The chemical problem at this site is that nonpolar side chains sit interspersed with amides, hydroxyls and charges along a mostly helical surface. A binder has to cover the greasy parts without taking water from polar groups and leaving them unpartnered. The target is a cellobiose-specific phosphotransferase system component IIA from Pseudogracilibacillus auburnensis, and the starting design is a 73-residue, three-helix minibinder. Nothing here comes from measurement; every structure and effect is predicted.

Target sequence: MEHEIIQLIVHSMDATELFLESITKAKNNNWNEVKQLINEGNQRLKKAQKVREIFLKNENCEEIEQSLKIAIALQSVKNAEVVKENCIAFSSYFKKMSRLENIPI

Starting binder: MSVHEKLKQIILAAVLSDDNSPEYIESVIKELQELLDDLLADHKDDESDEEILALFEIQSFINAVESVYKRRQ

Computed backbone of the complex, before any changes:
């Protein structure tokens, strides 16, 4: 139980960090690093999602809702999923804005 | 230390604790709220997208911890 909770948090928060770093790299036009960071973040997130799938299969829903540790761990995975979607959108937007800066007035 | 790394340390400490008292849960909420307040105090005119996502992340943990607190009452 506690091992899976720690795995959920570590994998998901590591993924979030990688996704957040990709936004910084996109602002600096480091697009190869953006691709690498998103790919690495996805690998970590997939690990967390796999642990979550197995964990929820074996757990009682009422215990899940009343456990502080479980609530934190599941929220951590949800956060990584949201940050992933936003980092992809931010990078796409910033890539377009980077191209427009080269257009003379 | 980044805001995300500070958040990670708070979250891991909470998970590793054996304390389930209402007083402890309130202290976790307080720590998360203080981190949120610190981030908001650093607000600048060109607030970064990373800061917006950090605010989301902290607030989402506050909401999750508060939900458990309400259910135990």
């Amino acid at each position: 139980m506690e091992h899976e909770i720690i795995q959920l948090i570590v994998h998901s928060m590591d993924a979030t960090e990688l996704f957040l770093e990709s936004i910084t790299k996109a602002k600096n036009n480091n697009w190869n690093e953006v691709k690498q960071l998103i790919n690495e973040g996805n690998q970590r997130l997939k690990k967390a999602q796999k642990v979550r799938e197995i964990f929820l299969k074996n757990e009682n829903c009422e215990e899940i809702e009343q456990s502080l540790k479980i609530a934190i761990a599941l929220q951590s995975v949800k956060n990584a999923e949201v940050v992933k979607e936003n980092c992809i959108a931010f990078s796409s937007y910033f890539k377009k804005m980077s191209r427009l800066e080269n257009i003379p007035i | 230390m980044s805001v995300h790394e500070k958040l990670k340390q708070i979250i891991l400490a909470a998970v590793l604790s054996d304390d389930n008292s209402p007083e402890y849960i309130e202290s976790v909420i307080k720590e998360l709220q203080e981190l949120l307040d610190d981030l908001l105090a650093d607000h600048k005119d060109d607030e970064s997208d990373e800061e917006i996502l950090a605010l989301f992340e902290i607030q989402s943990f506050i909401n999750a911890v508060e939900s458990v607190y309400k259910r135990r009452q």

All substitutions are in the binder. Each trial is built on and compared with the incumbent, the best design up to that point.

## Trial 1: L12M+D49I

Our model estimates that L12M+D49I does not change binding. In helix 1, L12 rests against target I9, whereas methionine only brushes it. In helix 3, isoleucine keeps D49's contact with target F90 and adds target I23. However, binder L53, E57 and F61 each lose a contact, which may offset the extra nonpolar packing. The starting design remains the incumbent.

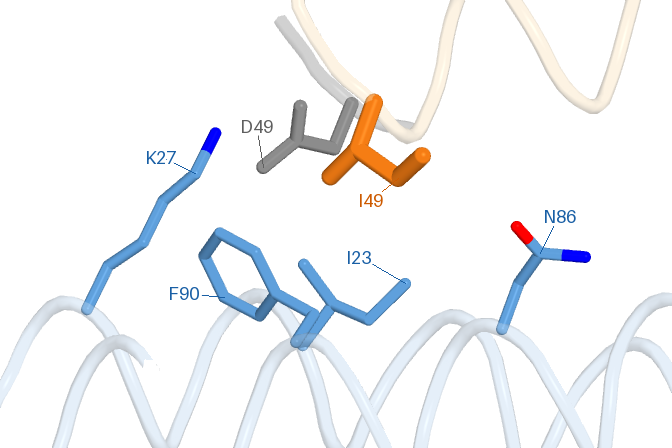
D49I near target I23, K27, N86 and F90, with the old side chain gray, the new one orange and target residues blue, as in all the close-ups. Throughout, dashed lines are the polar contacts of just the one model drawn; the text counts only contacts that most of the models share.

## Trial 2: L53M+F61D

The binder is changed by L53M+F61D, and what follows for predicted binding is severe impairment. In the incumbent, these helix 3 residues both have broad footprints: L53 against target L20, V83, N86 and F90, and F61 against target M13, I72, Q75 and S76. The variant cannot be placed on the target reliably, so its contacts are unknown. Putting a carboxylate where a phenyl ring lay is a plausible cause, though L53M may contribute. Both are discarded.

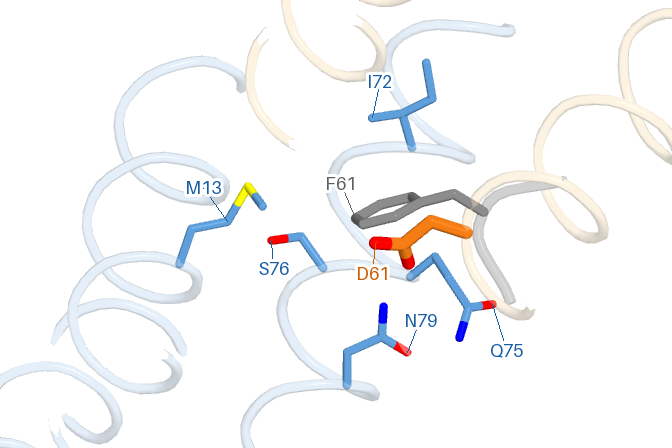
F61D, with the variant laid onto the earlier design's pose, beside target M13, I72, Q75, S76 and N79.

## Trial 3: H4R+L16S

The H4R+L16S variant's predicted affinity stays level with the incumbent's. At the start of helix 1, arginine preserves H4's hydrogen bond to the target M13 backbone and gains a salt bridge with target E17, but stops packing on M13. At the helix's other end, serine gives up most of L16's contact with target I6. These changes may cancel, or each may matter little. Neither is kept.

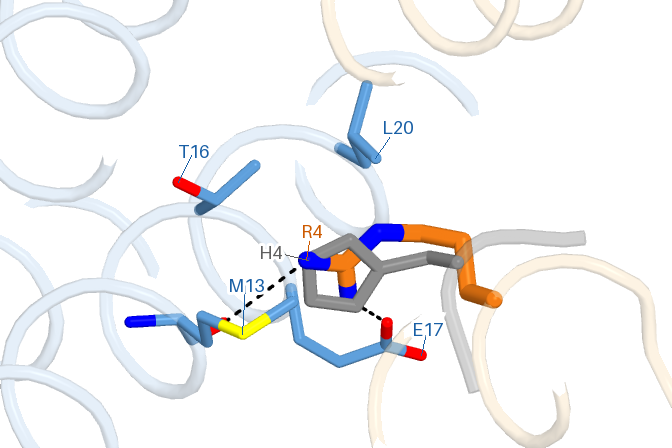
H4R beside target M13, T16, E17 and L20.

## Trial 4: E5Q+A54V

Here is the prediction for E5Q+A54V: binding is up. E5, in helix 1, holds a negative charge close to target E17, and the neutral glutamine hydrogen-bonds to that carboxylate instead. In helix 3, A54 has no consistent partner, while the larger valine reaches target L20. Relieving repulsion and adding nonpolar contact are both plausible benefits, and this trial cannot separate them. The variant becomes the incumbent.

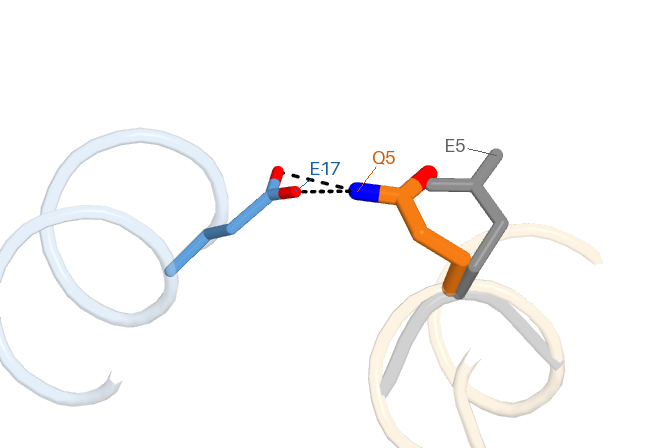
E5Q beside target E17.

## Trial 5: L7M+R72F

Carrying L7M+R72F, the modelled complex appears as stable as the incumbent. Methionine takes over L7's packing on target M13, a like-for-like exchange in helix 1. Near the binder's C-terminus, R72 only grazes the target, and phenylalanine settles against target I64 and S67. That new contact brings no evident reward, perhaps because it lies at the rim. The incumbent stands.

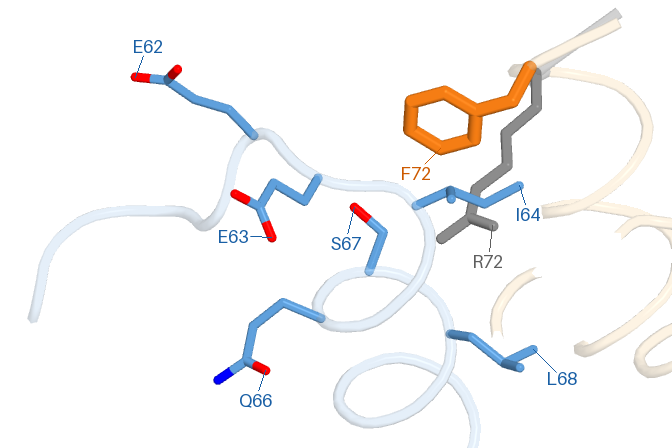
R72F near target E62, E63, I64, Q66, S67 and L68.

## Trial 6: I25T+E50D

I25T+E50D versus the incumbent: equivalent in predicted binding. Threonine loosens the contact that I25, in helix 2, makes with target L68. In helix 3, E50 packs on target L20 and I23, hydrogen-bonds to target T24 and pairs with target K27; aspartate, one carbon shorter, barely reaches that patch. The network may be worth less than it looks, or new contacts from binder S17, V68 and R71 may compensate. Neither substitution is adopted.

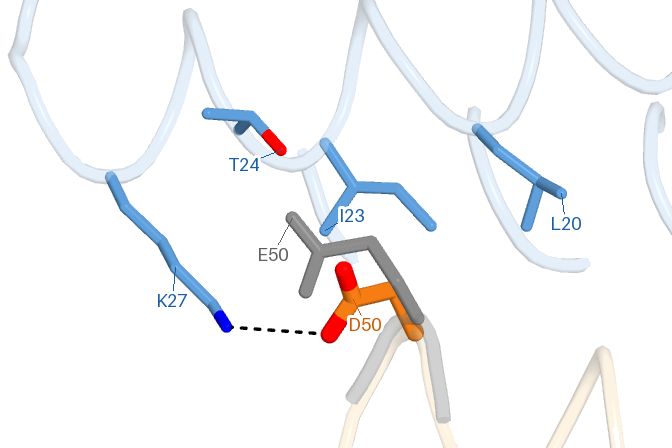
E50D near target L20, I23, T24 and K27.

## Trial 7: S60Q+F61N

Our model estimates that S60Q+F61N diminishes binding. Midway along helix 3, glutamine still lies against target Q75 but loses S60's hydrogen bond to target N79. Asparagine loses F61's contact with target M13 and only skims target I72, Q75 and S76. Together with trial 2, this suggests that a small polar residue cannot replace the ring's nonpolar bulk, although both trials include a second substitution. The incumbent is retained.

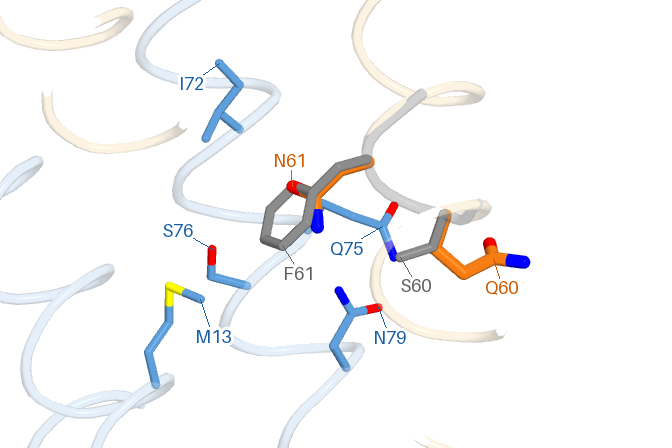
S60Q+F61N beside target M13, I72, Q75, S76 and N79.

## Trial 8: E57K+S60R

With the binder changed by E57K+S60R, the predicted result is a large impairment. E57 makes only glancing contacts, whereas lysine packs on target T16, N79 and V83. Arginine retains S60's contact with target Q75 and its hydrogen bond to target N79. These local contacts do not explain the drop. Two long cations may be costly to bury and may push the partners apart, since binder H4, I11 and I25 all lose packing. The pair is dropped.

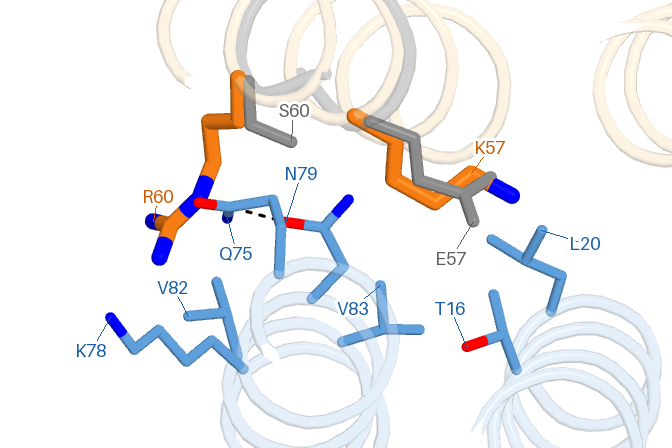
E57K+S60R near target T16, L20, Q75, K78, N79, V82 and V83.

## Trial 9: E50L+F61M

The E50L+F61M variant's affinity is expected to match the incumbent's. Leucine keeps E50's packing on target L20 and I23 while giving up its polar bonds. Methionine no longer reaches target M13 as F61 does, but still covers target I72, Q75 and S76. Compared with aspartate and asparagine, this suggests that position 61 needs nonpolar bulk more than aromaticity. The incumbent is unchanged.

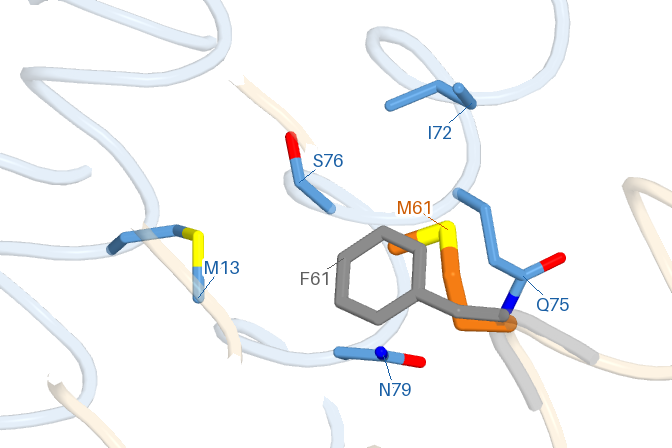
F61M beside target M13, I72, Q75, S76 and N79.

## Trial 10: D49W+S60T

The prediction for D49W+S60T is that binding is flat. Tryptophan, for all its size, packs only on target F90, just as D49 does. Threonine reproduces S60's contact with target Q75 and hydrogen bond to target N79, as one might expect of another small hydroxyl residue. With the same partners as before, a tie is unsurprising, and neither is carried forward.

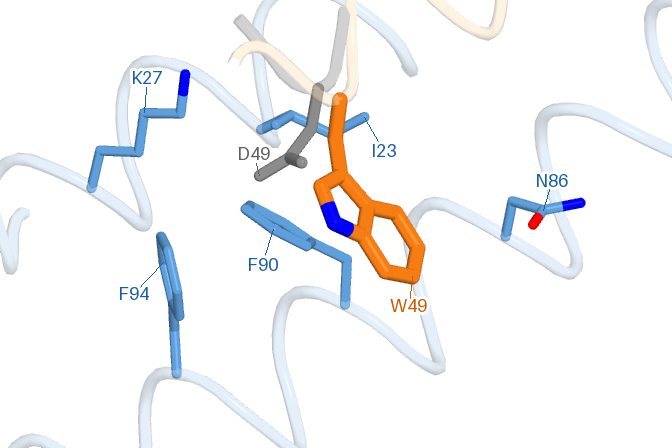
D49W near target I23, K27, N86, F90 and F94.

## Trial 11: V15A+D49E

Carrying V15A+D49E, the modelled complex appears more stable than the incumbent. Late in helix 1, V15 packs on target I9, K69 and I72 and hydrogen-bonds to K69 through its backbone; alanine touches this area only lightly. Glutamate, longer than D49, keeps target F90, adds target F94 and forms a salt bridge with target K27.

Elsewhere, binder Y24, V68 and R71 gain contacts, while I25 and V65 lose some and S60 loses its hydrogen bond. The smaller alanine may let the binder settle differently, or glutamate's reach may be what helps. Both substitutions enter the new incumbent.

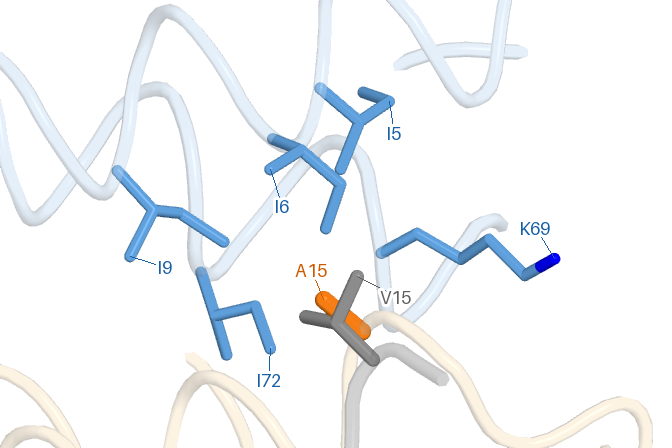
V15A near target I5, I6, I9, K69 and I72.

## Trial 12: E49I+E50Y

E49I+E50Y against the incumbent comes out equivalent in predicted binding. Both salt bridges to target K27 disappear, along with the hydrogen bonds to target T24. Isoleucine packs on target I23 and F90, tyrosine on target L20, and the backbone of binder D46 picks up K27. The tie argues against crediting the previous gain simply to E49's salt bridge. Both glutamates stay.

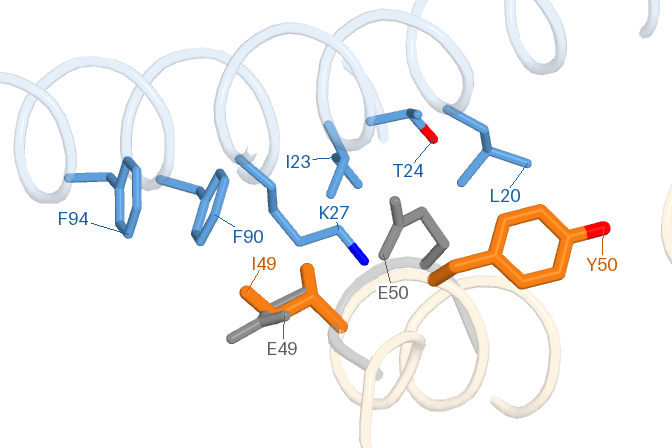
E49I+E50Y beside target L20, I23, T24, K27, F90 and F94.

## Trial 13: Q5N+F56I

Our model estimates that Q5N+F56I leaves binding unchanged. The shorter asparagine loses Q5's hydrogen bond to target E17. In helix 3, isoleucine loses F56's packing on target N79 and V82, although binder E57 now engages N79. Neither lost interaction seems essential. If position 5 helped in trial 4, removing the negative charge may have mattered more than making the bond. The incumbent holds.

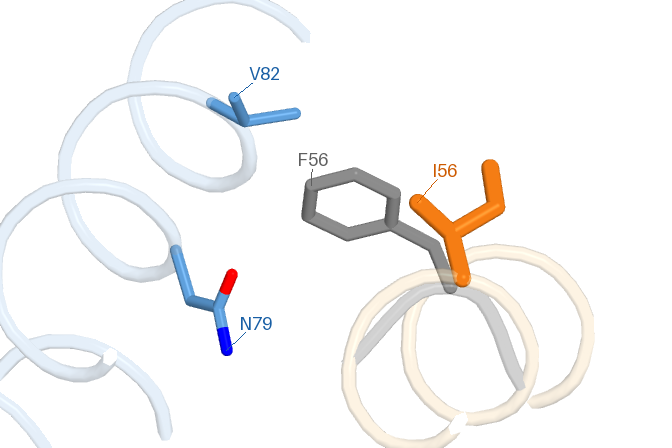
F56I near target N79 and V82.

## Trial 14: E50I+R71E

The binder is changed by E50I+R71E, with no net effect on predicted binding. Of E50's partners, isoleucine keeps only target I23. Near the end of helix 3, glutamate turns R71's salt bridge with target E65 into a meeting of like charges. That this is tolerated suggests a peripheral pair, perhaps screened by water. Neither substitution is kept.

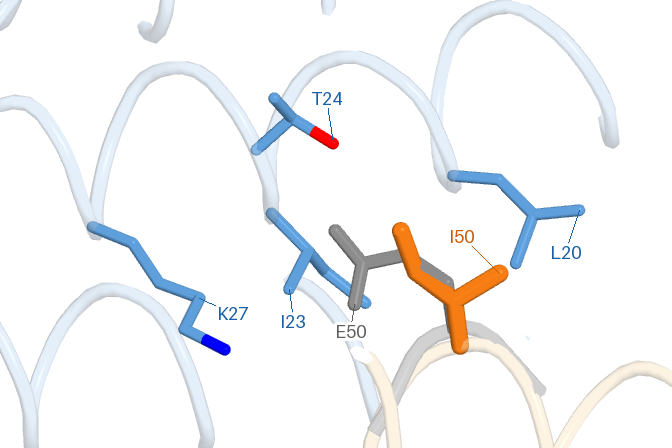
E50I near target L20, I23, T24 and K27.

## Trial 15: F56Q+R71K

Predicted affinity for the F56Q+R71K variant stays level with the incumbent's. Lysine preserves R71's salt bridge with target E65. Glutamine, like isoleucine before it, makes no lasting contact in place of F56, while binder E57 and S60 take up target N79. The ring at 56 again looks replaceable, possibly because its neighbours compensate. The incumbent carries on.

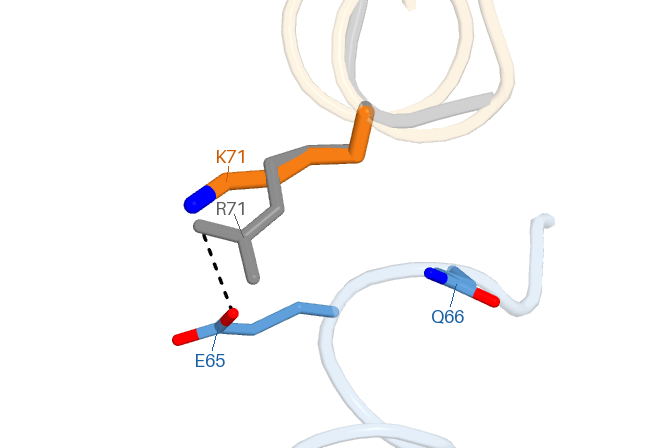
R71K beside target E65 and Q66.

## Trial 16: A15R+I25V

For A15R+I25V, the prediction is that binding is down. Arginine packs on target I5, I6 and I9, which A15 merely brushes, and valine grazes target L68 much as I25 does. Binder L16 loses target I6, and binder R72 loses its hydrogen bond to the target Q66 backbone. A bulky cation among three isoleucines is the likelier culprit, since it gains contact without finding a counter-charge, but its effect is not isolated. Both are set aside.

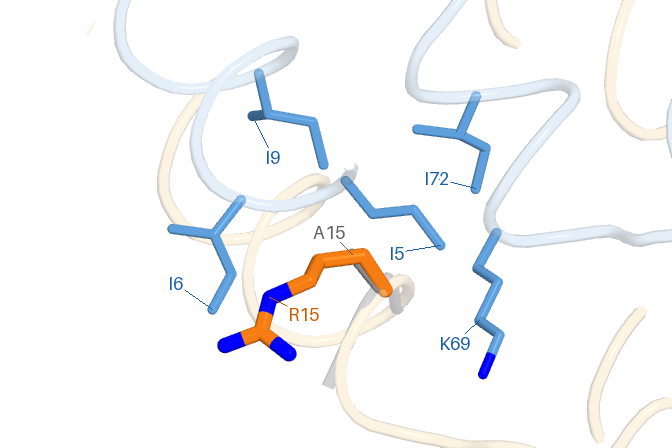
A15R beside target I5, I6, I9, K69 and I72.

## Trial 17: A14V+N20D

With A14V+N20D, the modelled complex appears about as stable as the incumbent. In helix 1, valine firms up A14's light contact with target L68 and I72. In the following loop, aspartate loses N20's faint touch on target L68, and binder D18 ends up near the like-charged target E2. That repulsion may offset the added packing. The incumbent is retained.

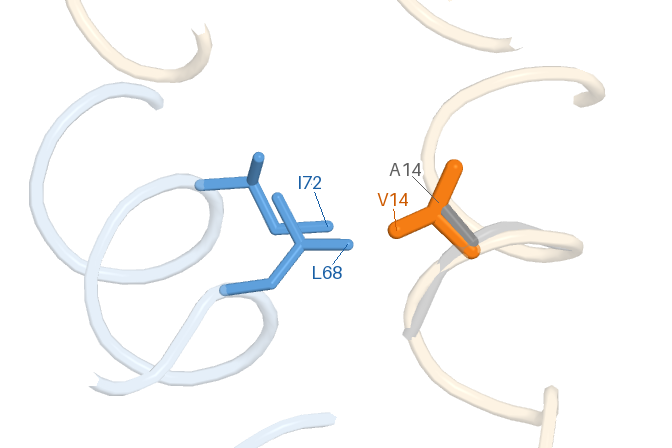
A14V beside target L68 and I72.

## What this target wants from a binder

The best design overall is the trial 11 variant, carrying E5Q+V15A+D49E+A54V. It is predicted to bind far better than the starting design, and its interface is modelled with confidence.

Final binder: MSVHQKLKQIILAAALSDDNSPEYIESVIKELQELLDDLLADHKDDESEEEILVLFEIQSFINAVESVYKRRQ

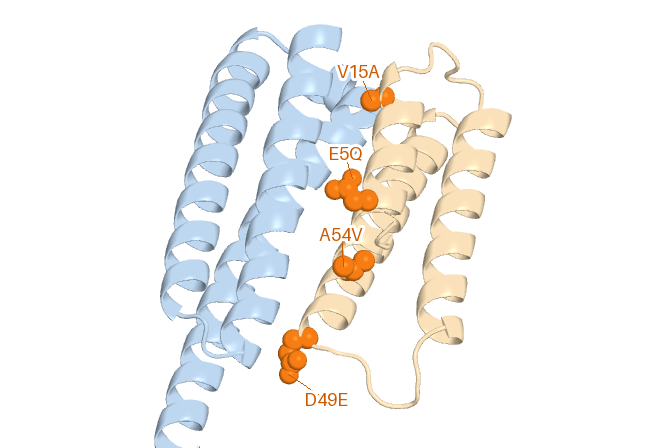
The whole final complex, with the target pale blue, the binder pale orange and side chains that differ from the start shown as orange spheres.

The predictions favor a nonpolar core shared by binder helices 1 and 3. Position 61 suits a large hydrophobe, phenylalanine or methionine, over target I72, Q75 and S76. Binder L53 spans target L20, V83, N86 and F90 and is best left alone, as its only replacement came in a strongly unfavorable pair. Binder L7 and I11 cover target M13, with I11 also reaching target I9 and I72, though I11 was never varied.

Around that core, the favored binder has a neutral amide at 5 facing target E17, valine at 54 against target L20, alanine at 15, and glutamate at 49 near target K27, F90 and F94. These arrived in pairs, so their individual worth is uncertain. Position 60 accommodates a small hydroxyl residue, serine or threonine. Binder positions 49, 50, 56, 71 and 72 accept quite different side chains, and making or breaking salt bridges at the rim often leaves predicted binding where it was.

The things to avoid, each seen only in paired substitutions, are small polar or acidic residues at binder position 61, long cations at 57 and 60 together, and arginine at 15. The predictions favor side chains that suit their patch of the target in size and polarity over those that simply touch more of it.